Client: This site mixes acidic and basic side chains with a few aliphatic ones, so a binder has to cover greasy surface while accommodating the charges around it. The target is a DUF3263 domain-containing protein from Acidipropionibacterium.

Target sequence: MMTDASQQHPDDDLASSDAALLEMEEDWQLGRITGDKEALIRDRLGISSPRYHQRLNELLDDPAAAAHSPALIGRLRRVRDQRRAARSADRLE

Starting nanobody: QLQLVESGGGLVQAGGSMRLSCAASRNIIEYEMGWHRQAPGKQRELVAKILAVRTNYADSVKGRFTISRDNTKNTVYLQMNSLKVEDTAVYYCAARYFGSKERYWGQGTQVTVSS

The two are predicted to dock like this:
């Protein structure tokens, strides 16, 4: 009986679409690509800007994304945490 | 829900060319599309994949195979040139929605390369 090993590990760690998204975001933040980000998202990834940013936010808490792009994810988590802390402080004041 | 139907397989002599097609039942613009193959006694392996304009190929087929898509026809193609006996396999179309871990698979089409 033949086993279907083609589904093992490389496809289970991080979807290649998610890897491409993280790579694009890192290139963007480092200034390696510039211009109309919405158009770049459509051309490189085939999705809308709202879909891109929704998915990026979901990836902030995905361990596979952190393993793939640790510097990017770390920076984005810190920004998110700073924004959350600032909003909570404003409401208390 | 997403159905994939491959066509274009058959018998071809070594050195020849063949084009596979994969028709999807729905719009595929936000999908990563791909071709995998499985020879008897071997593991299914990635051949080529495409996300928007980005393409990726297995080393064994680079320079010989070209993946392309026509989003207006919901169709993905694999142009196979300079075919070798070791390219003999069942070729499967695959689709993965952006960000999903799940894949949809076609039923496969046999490609047989004779020497």
């Amino acid at each position: 009986m033949m086993t279907d090993a083609s589904q093992q590990h490389p496809d289970d760690d991080l979807a290649s679409s998610d890897a491409a998204l993280l790579e694009m975001e890192e290139d963007w933040q480092l200034g390696r690509i510039t211009g109309d980000k919405e158009a770049l998202i459509r051309d490189r990834l085939g999705i809308s800007s709202p879909r891109y940013h929704q998915r990026l936010n979901e990836l902030l808490d995905d361990p596979a994304a952190a393993a793939h792009s640790p510097a990017l994810i770390g920076r984005l988590r810190r920004v998110r945490d700073q924004r959350r802390a600032a909003r909570s402080a404003d409401r208390l004041e | 829900q997403l159905q994939l139907v491959e066509s274009g397989g058959g018998l071809v002599q070594a050195g020849g060319s063949m084009r596979l097609s994969c028709a999807a039942s729905r719009n595929i613009i936000e999908y990563e599309m791909g071709w995998h193959r499985q020879a008897p006694g071997k593991q299914r392996e990635l051949v080529a994949k495409i996300l928007a304009v980005r393409t990726n190929y297995a080393d064994s087929v680079k320079g010989r195979f070209t993946i392309s898509r026509d989003n207006t026809k919901n169709t993905v193609y694999l142009q196979m040139n300079s075919l070798k006996v070791e390219d003999t396999a069942v070729y499967y179309c695959a689709a993965r929605y952006f960000g999903s871990k799940e894949r949809y698979w076609g039923q496969g089409t046999q490609v047989t390369v004779s020497s």

How do they meet?

Consultant: Every structure and binding effect here is predicted by computation, and none is measured. Numbering runs sequentially along each chain, without an antibody scheme.

In the binder's CDR3, Phe98 lies against target Ser17, Leu21, Leu45 and Ile47. In CDR2, Leu51 meets target Ser17 and Ala52 meets target Leu45. In CDR1, Glu30 rests on target Ile47 and Glu32 hydrogen-bonds to target Ser16. Each round mutates the incumbent, the best design so far.

Client: What does p.Arg103Pro in CDR3 do?

Consultant: Predicted binding is much stronger, and this becomes the incumbent. Arginine's salt bridge to target Asp11 disappears, and proline has no lasting contact, but the binder shifts. Its Leu51 reaches target Leu45, and its Lys101 meets target Leu14 and hydrogen-bonds to the Asp13 backbone, while its Gly99 loses a backbone bond to target Arg55. Proline may restrain the loop in a shape that seats better.

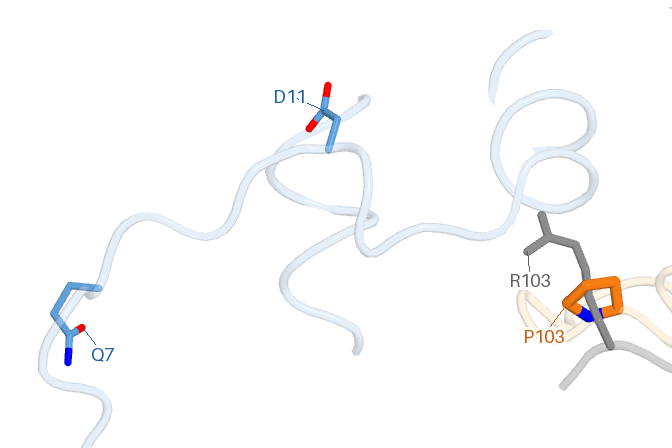
The p.Arg103Pro mutation, with the old side chain gray, the new one orange, and target Gln7 and Asp11 blue. In every panel, a dashed line is a polar contact in that particular model; some don't hold up in repeat predictions, and the text doesn't count them.

Client: What about p.Gly99Ala with p.Ser100Asp, in the same loop?

Consultant: The modelled interface deteriorates sharply. In the incumbent, the Gly99 backbone hydrogen-bonds to target Ser17, and Ser100 grazes target Ala15 and Ser17. The variant cannot be placed reliably. A methyl group might crowd the turn, or aspartate might repel the target's acids, but the mutations are not separated.

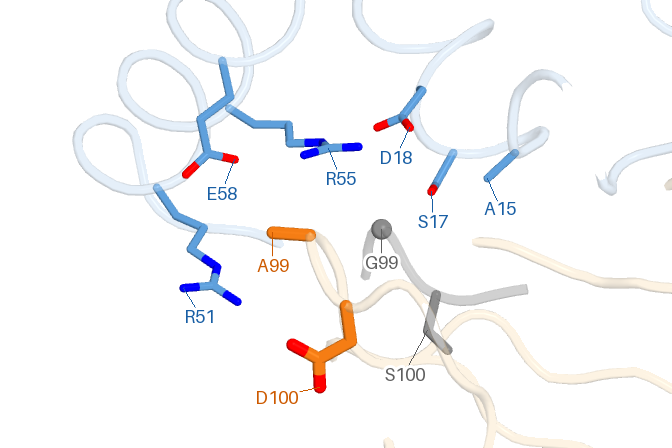
Mutations p.Gly99Ala and p.Ser100Asp, with target Ala15, Ser17, Asp18 and Arg55.

Client: And p.Ala52Gly in CDR2?

Consultant: Predicted affinity is about the same, so the incumbent stays. Alanine rests against target Arg44 and Leu45, whereas glycine only skims that stretch. Binder Val53 gains packing and a backbone-to-backbone hydrogen bond with target Asp43, while binder Tyr97 leaves target Arg51. The gains and losses plausibly cancel.

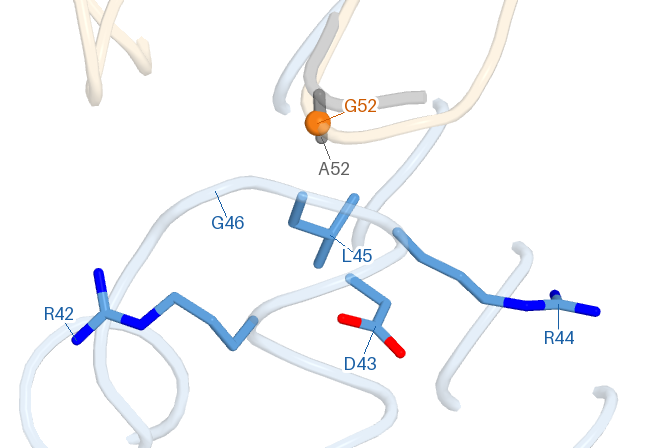
Mutation p.Ala52Gly, with target Arg42 through Gly46.

Client: How does p.Glu30Thr fare with p.Lys101Ile?

Consultant: That design is far less likely to bind, by the model. In the incumbent, Glu30 touches target Ile47 and forms a salt bridge with target Arg51. Binder Lys101 lies along target Asp13, Leu14 and Ala15, bonding to the Asp13 backbone. With both charges removed, no dependable arrangement emerges, and either loss could be responsible.

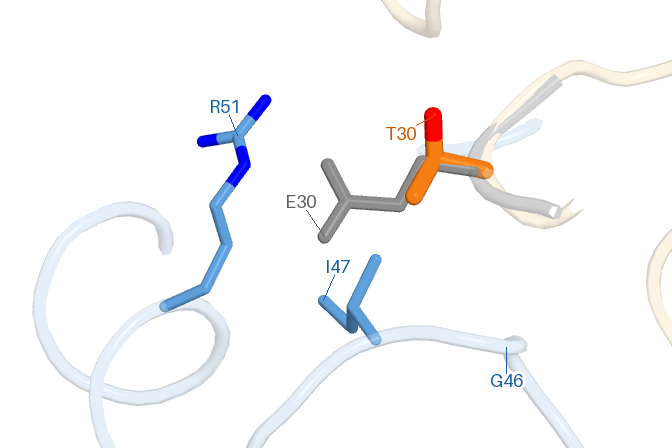
Mutation p.Glu30Thr laid onto the earlier pose, with target Gly46, Ile47 and Arg51.

Client: What happens with p.Glu102Asn in CDR3?

Consultant: Predicted binding is essentially unchanged, and the mutation is not kept. Neither side chain holds a contact with the target, which probably explains why the charge matters little.

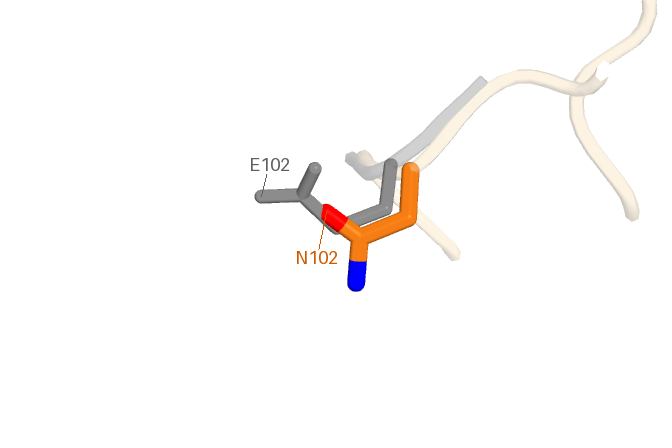
Mutation p.Glu102Asn, with no target residue close enough to draw.

Client: And p.Ile29Leu with p.Lys101Arg?

Consultant: The modelled interface holds level, leaving the incumbent in place. Either residue at CDR1 position 29 only brushes target Gly46. Binder Arg101 keeps lysine's packing, moves its hydrogen bond from the backbone of target Asp13 to that of Asp12, and adds a salt bridge to Asp13. A long, positive side chain of either kind seems to suit this acidic stretch.

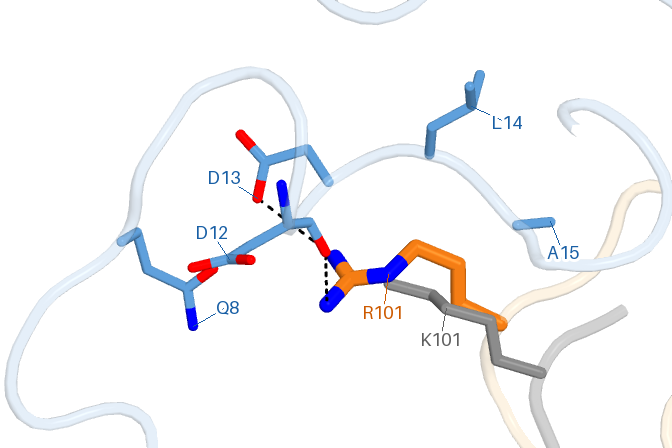
Mutation p.Lys101Arg, with target Asp12, Asp13, Leu14 and Ala15.

Client: This round pairs p.Ala52Tyr with p.Phe98Gln. What follows?

Consultant: Predicted affinity is much lower, with no trustworthy placement. Binder Ala52 had fitted against target Arg44 and Leu45, where tyrosine may be too bulky. Binder Phe98 had covered target Leu21, Leu45 and Ile47, a greasy surface that a polar amide should suit poorly. Either mutation could account for the drop.

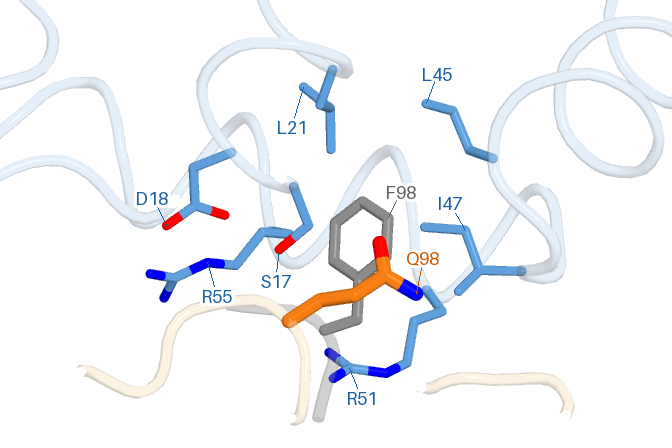
Mutation p.Phe98Gln laid onto the earlier pose, with target Ser17, Leu21, Leu45 and Ile47.

Client: What about p.Phe98Tyr alone?

Consultant: Predicted binding is far weaker. Phenylalanine covers that hydrophobic patch and bonds through its backbone to target Arg51, but the tyrosine variant finds no convincing pose. The only addition is a hydroxyl, so I infer that the patch lacks either room or a hydrogen-bond partner for it.

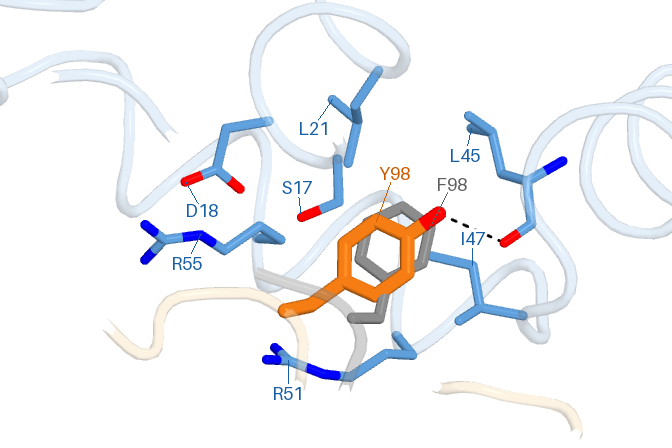
Mutation p.Phe98Tyr, with target Leu21, Leu45, Ile47 and Arg51.

Client: And p.Glu32Leu together with p.Tyr97Thr?

Consultant: By the model, this variant is much less likely to bind. In the incumbent, Glu32 hydrogen-bonds to target Ser16 and Tyr97 leans on target Arg51. Leucine's side chain cannot make that bond, and threonine has less reach than tyrosine. The variant's position is too uncertain to show which matters.

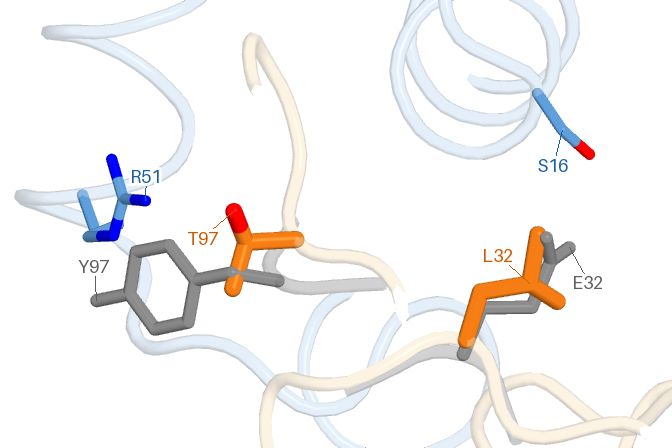
Mutations p.Glu32Leu and p.Tyr97Thr laid onto the earlier pose, with target Ser16 and Arg51.

Client: What comes of p.Ala52Gln with p.Ser100Met?

Consultant: The modelled interface deteriorates greatly. Binder Gln52 spreads across target Asp43 through Gly46, while Met100 loses serine's light touch on the target. The binder moves, and its Glu30 gains a salt bridge to target Arg42. However, its Gly99 loses the bond to target Ser17, and its Lys101 lets go of target Asp13. The added bulk may pull CDR3 out of place.

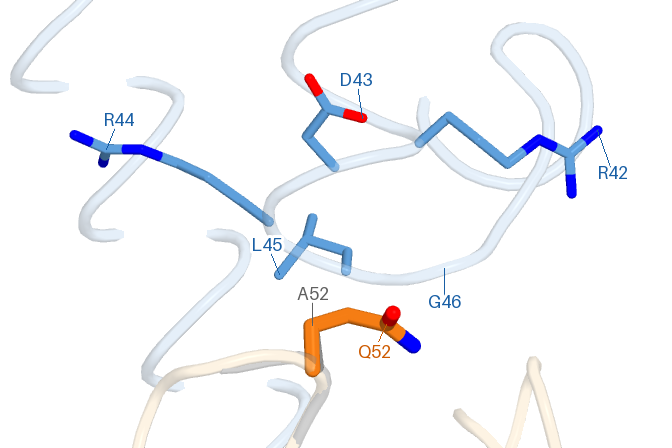
Mutation p.Ala52Gln, with the old binder laid onto the new pose beside target Arg42 through Gly46.

Client: How about p.Ala52Gly with p.Arg54Ser, both in CDR2?

Consultant: Predicted affinity is higher, and both mutations join Pro103 in a new incumbent. Binder Arg54 had only grazed target Ala20, Glu23, Arg44 and Leu45, whereas serine hydrogen-bonds to the Arg44 backbone. Gly52 again gives up alanine's packing as binder Val53 engages target Asp43, and binder Lys49 loses its bond to target Ser16.

Since glycine alone was neutral, serine seems to supply the gain, perhaps with glycine's help. Removing a positive charge near target Arg44 may also contribute.

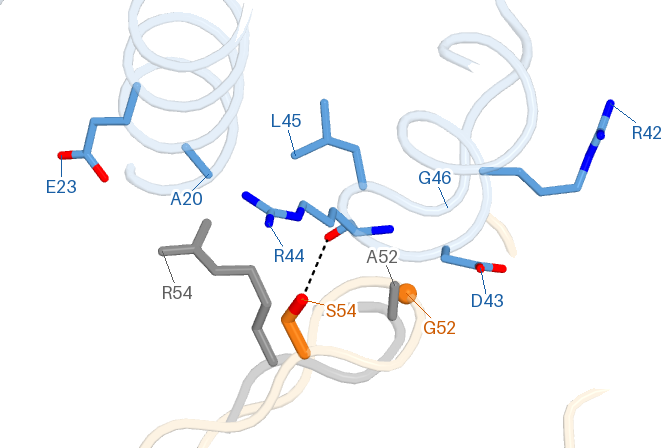
Mutations p.Ala52Gly and p.Arg54Ser, with target Glu23, Asp43, Arg44 and Leu45.

Client: What does p.Val53Gly do between them?

Consultant: There is little change in predicted binding, and valine stays. Packing against target Asp43 goes, but the backbone-to-backbone bond survives, suggesting that the main chain does the useful work here.

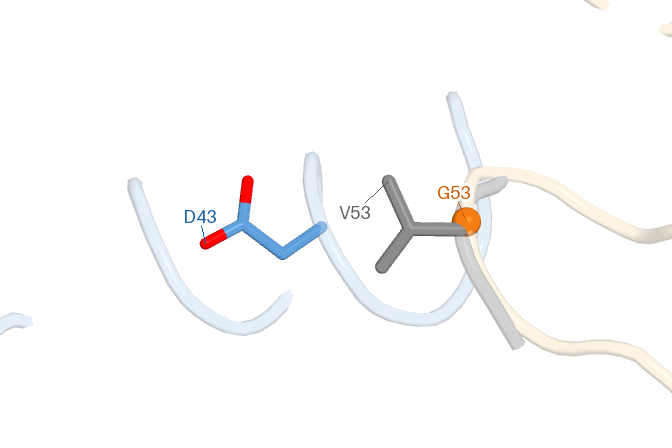
Mutation p.Val53Gly, with target Asp43.

Client: And p.Arg96Ser with p.Tyr97Glu in CDR3?

Consultant: The model finds this about as likely to bind, so neither is kept. Position 96 has no persistent contact either way. Tyrosine's packing and hydrogen bond with target Arg51 give way to glutamate's faint touch on target Ser17, while binder Lys49 regains target Ser16. The tyrosine appears dispensable in this setting.

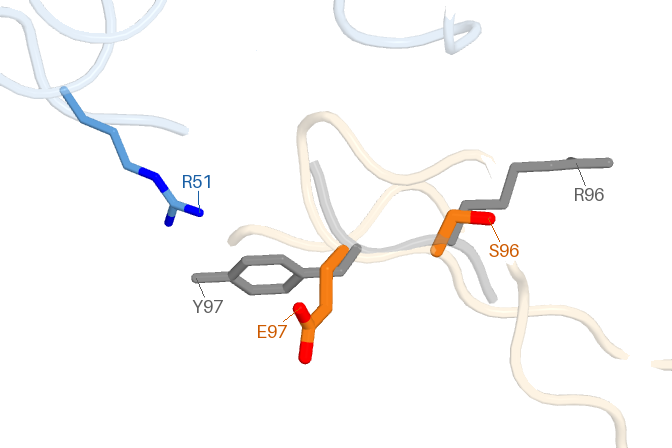
Mutations p.Arg96Ser and p.Tyr97Glu, with target Arg51.

Client: What does p.Glu102Asn do on this incumbent?

Consultant: Predicted affinity again hardly moves, and glutamate remains. Neither residue engages the target in any lasting way.

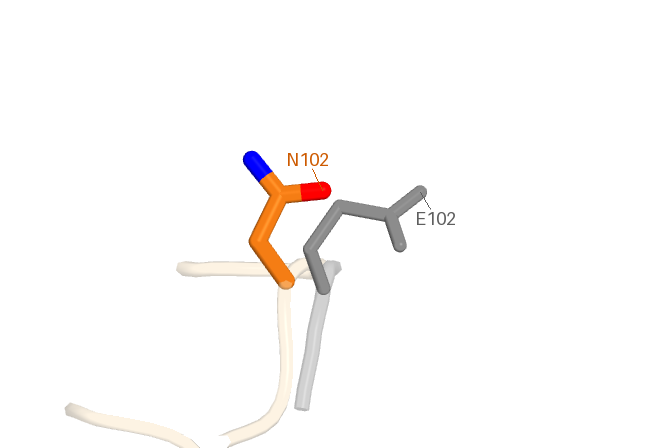
Mutation p.Glu102Asn, with no target residue within drawing range.

Client: And p.Tyr97Glu combined with p.Glu102Asn?

Consultant: The modelled interface is comparable, so the incumbent stands. Position 97 again trades target Arg51 for a brush with Ser17, and position 102 stays unengaged. Salt bridges form from binder Glu30 to target Arg42 and from binder Lys101 to target Asp13, but binder Ser54 loses its bond to target Arg44. These changes may offset one another.

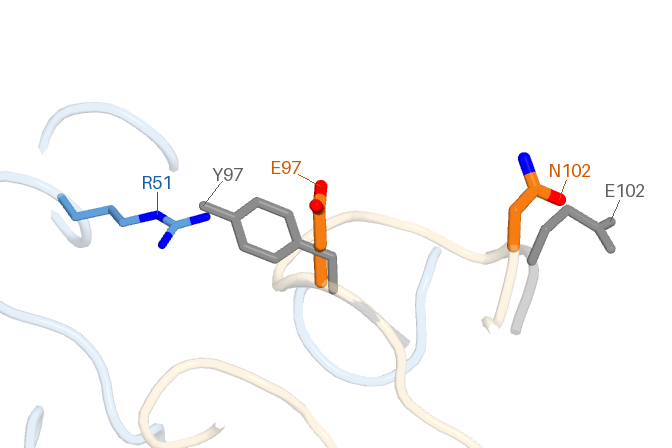
Mutations p.Tyr97Glu and p.Glu102Asn, with target Arg51.

Client: What about p.Ser54Leu with p.Phe98Met?

Consultant: Much weaker binding is predicted, and no reliable pose emerges. Leucine lacks serine's hydroxyl for bonding to the target's Arg44 backbone. Methionine is hydrophobic but flexible, and may not replace a flat ring against target Leu21, Leu45 and Ile47. This round cannot divide the blame.

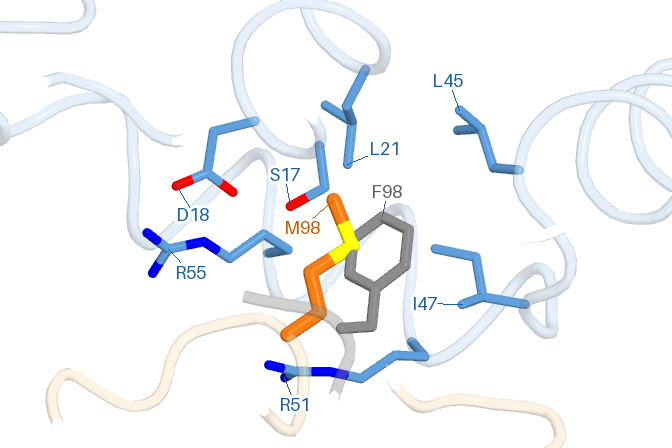
Mutation p.Phe98Met, with target Ser17, Leu21, Leu45 and Ile47.

Client: Which design comes out best overall?

Consultant: The one carrying p.Ala52Gly, p.Arg54Ser and p.Arg103Pro. Its predicted binding is much stronger than that of the starting design, though confidence in the modelled interface is moderate.

Final sequence: QLQLVESGGGLVQAGGSMRLSCAASRNIIEYEMGWHRQAPGKQRELVAKILGVSTNYADSVKGRFTISRDNTKNTVYLQMNSLKVEDTAVYYCAARYFGSKEPYWGQGTQVTVSS

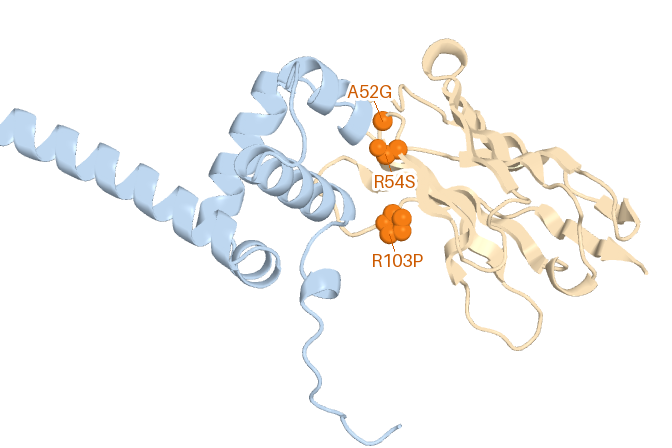
The final complex, with the target pale blue, the binder pale orange, and side chains that differ from the start as orange spheres.

Client: So what does this target want from a binder?

Consultant: The predictions favor phenylalanine at binder position 98, against target Leu21, Leu45 and Ile47. Every variant replacing it fares far worse, although only tyrosine is tested alone. They also favor proline at 103, apparently for loop shape, and small residues at 52 and 54, with Ser54 and the main chain of 53 bonding to the backbone of target Arg44 and Asp43, respectively.

The favored design also keeps Gly99 against target Ser17, Glu30 by target Arg51, Glu32 by target Ser16, and a long positive side chain at 101 along target Asp13 to Ala15. The evidence for those comes from paired mutations, so it is less certain. Binder positions 29, 53, 96 and 102 tolerate the replacements tried, and 97 accepts glutamate.

The predictions argue against polar groups at 98 and, more tentatively, bulk at 52. They give no reason to pursue salt bridges for their own sake, since the largest gain comes while giving one up.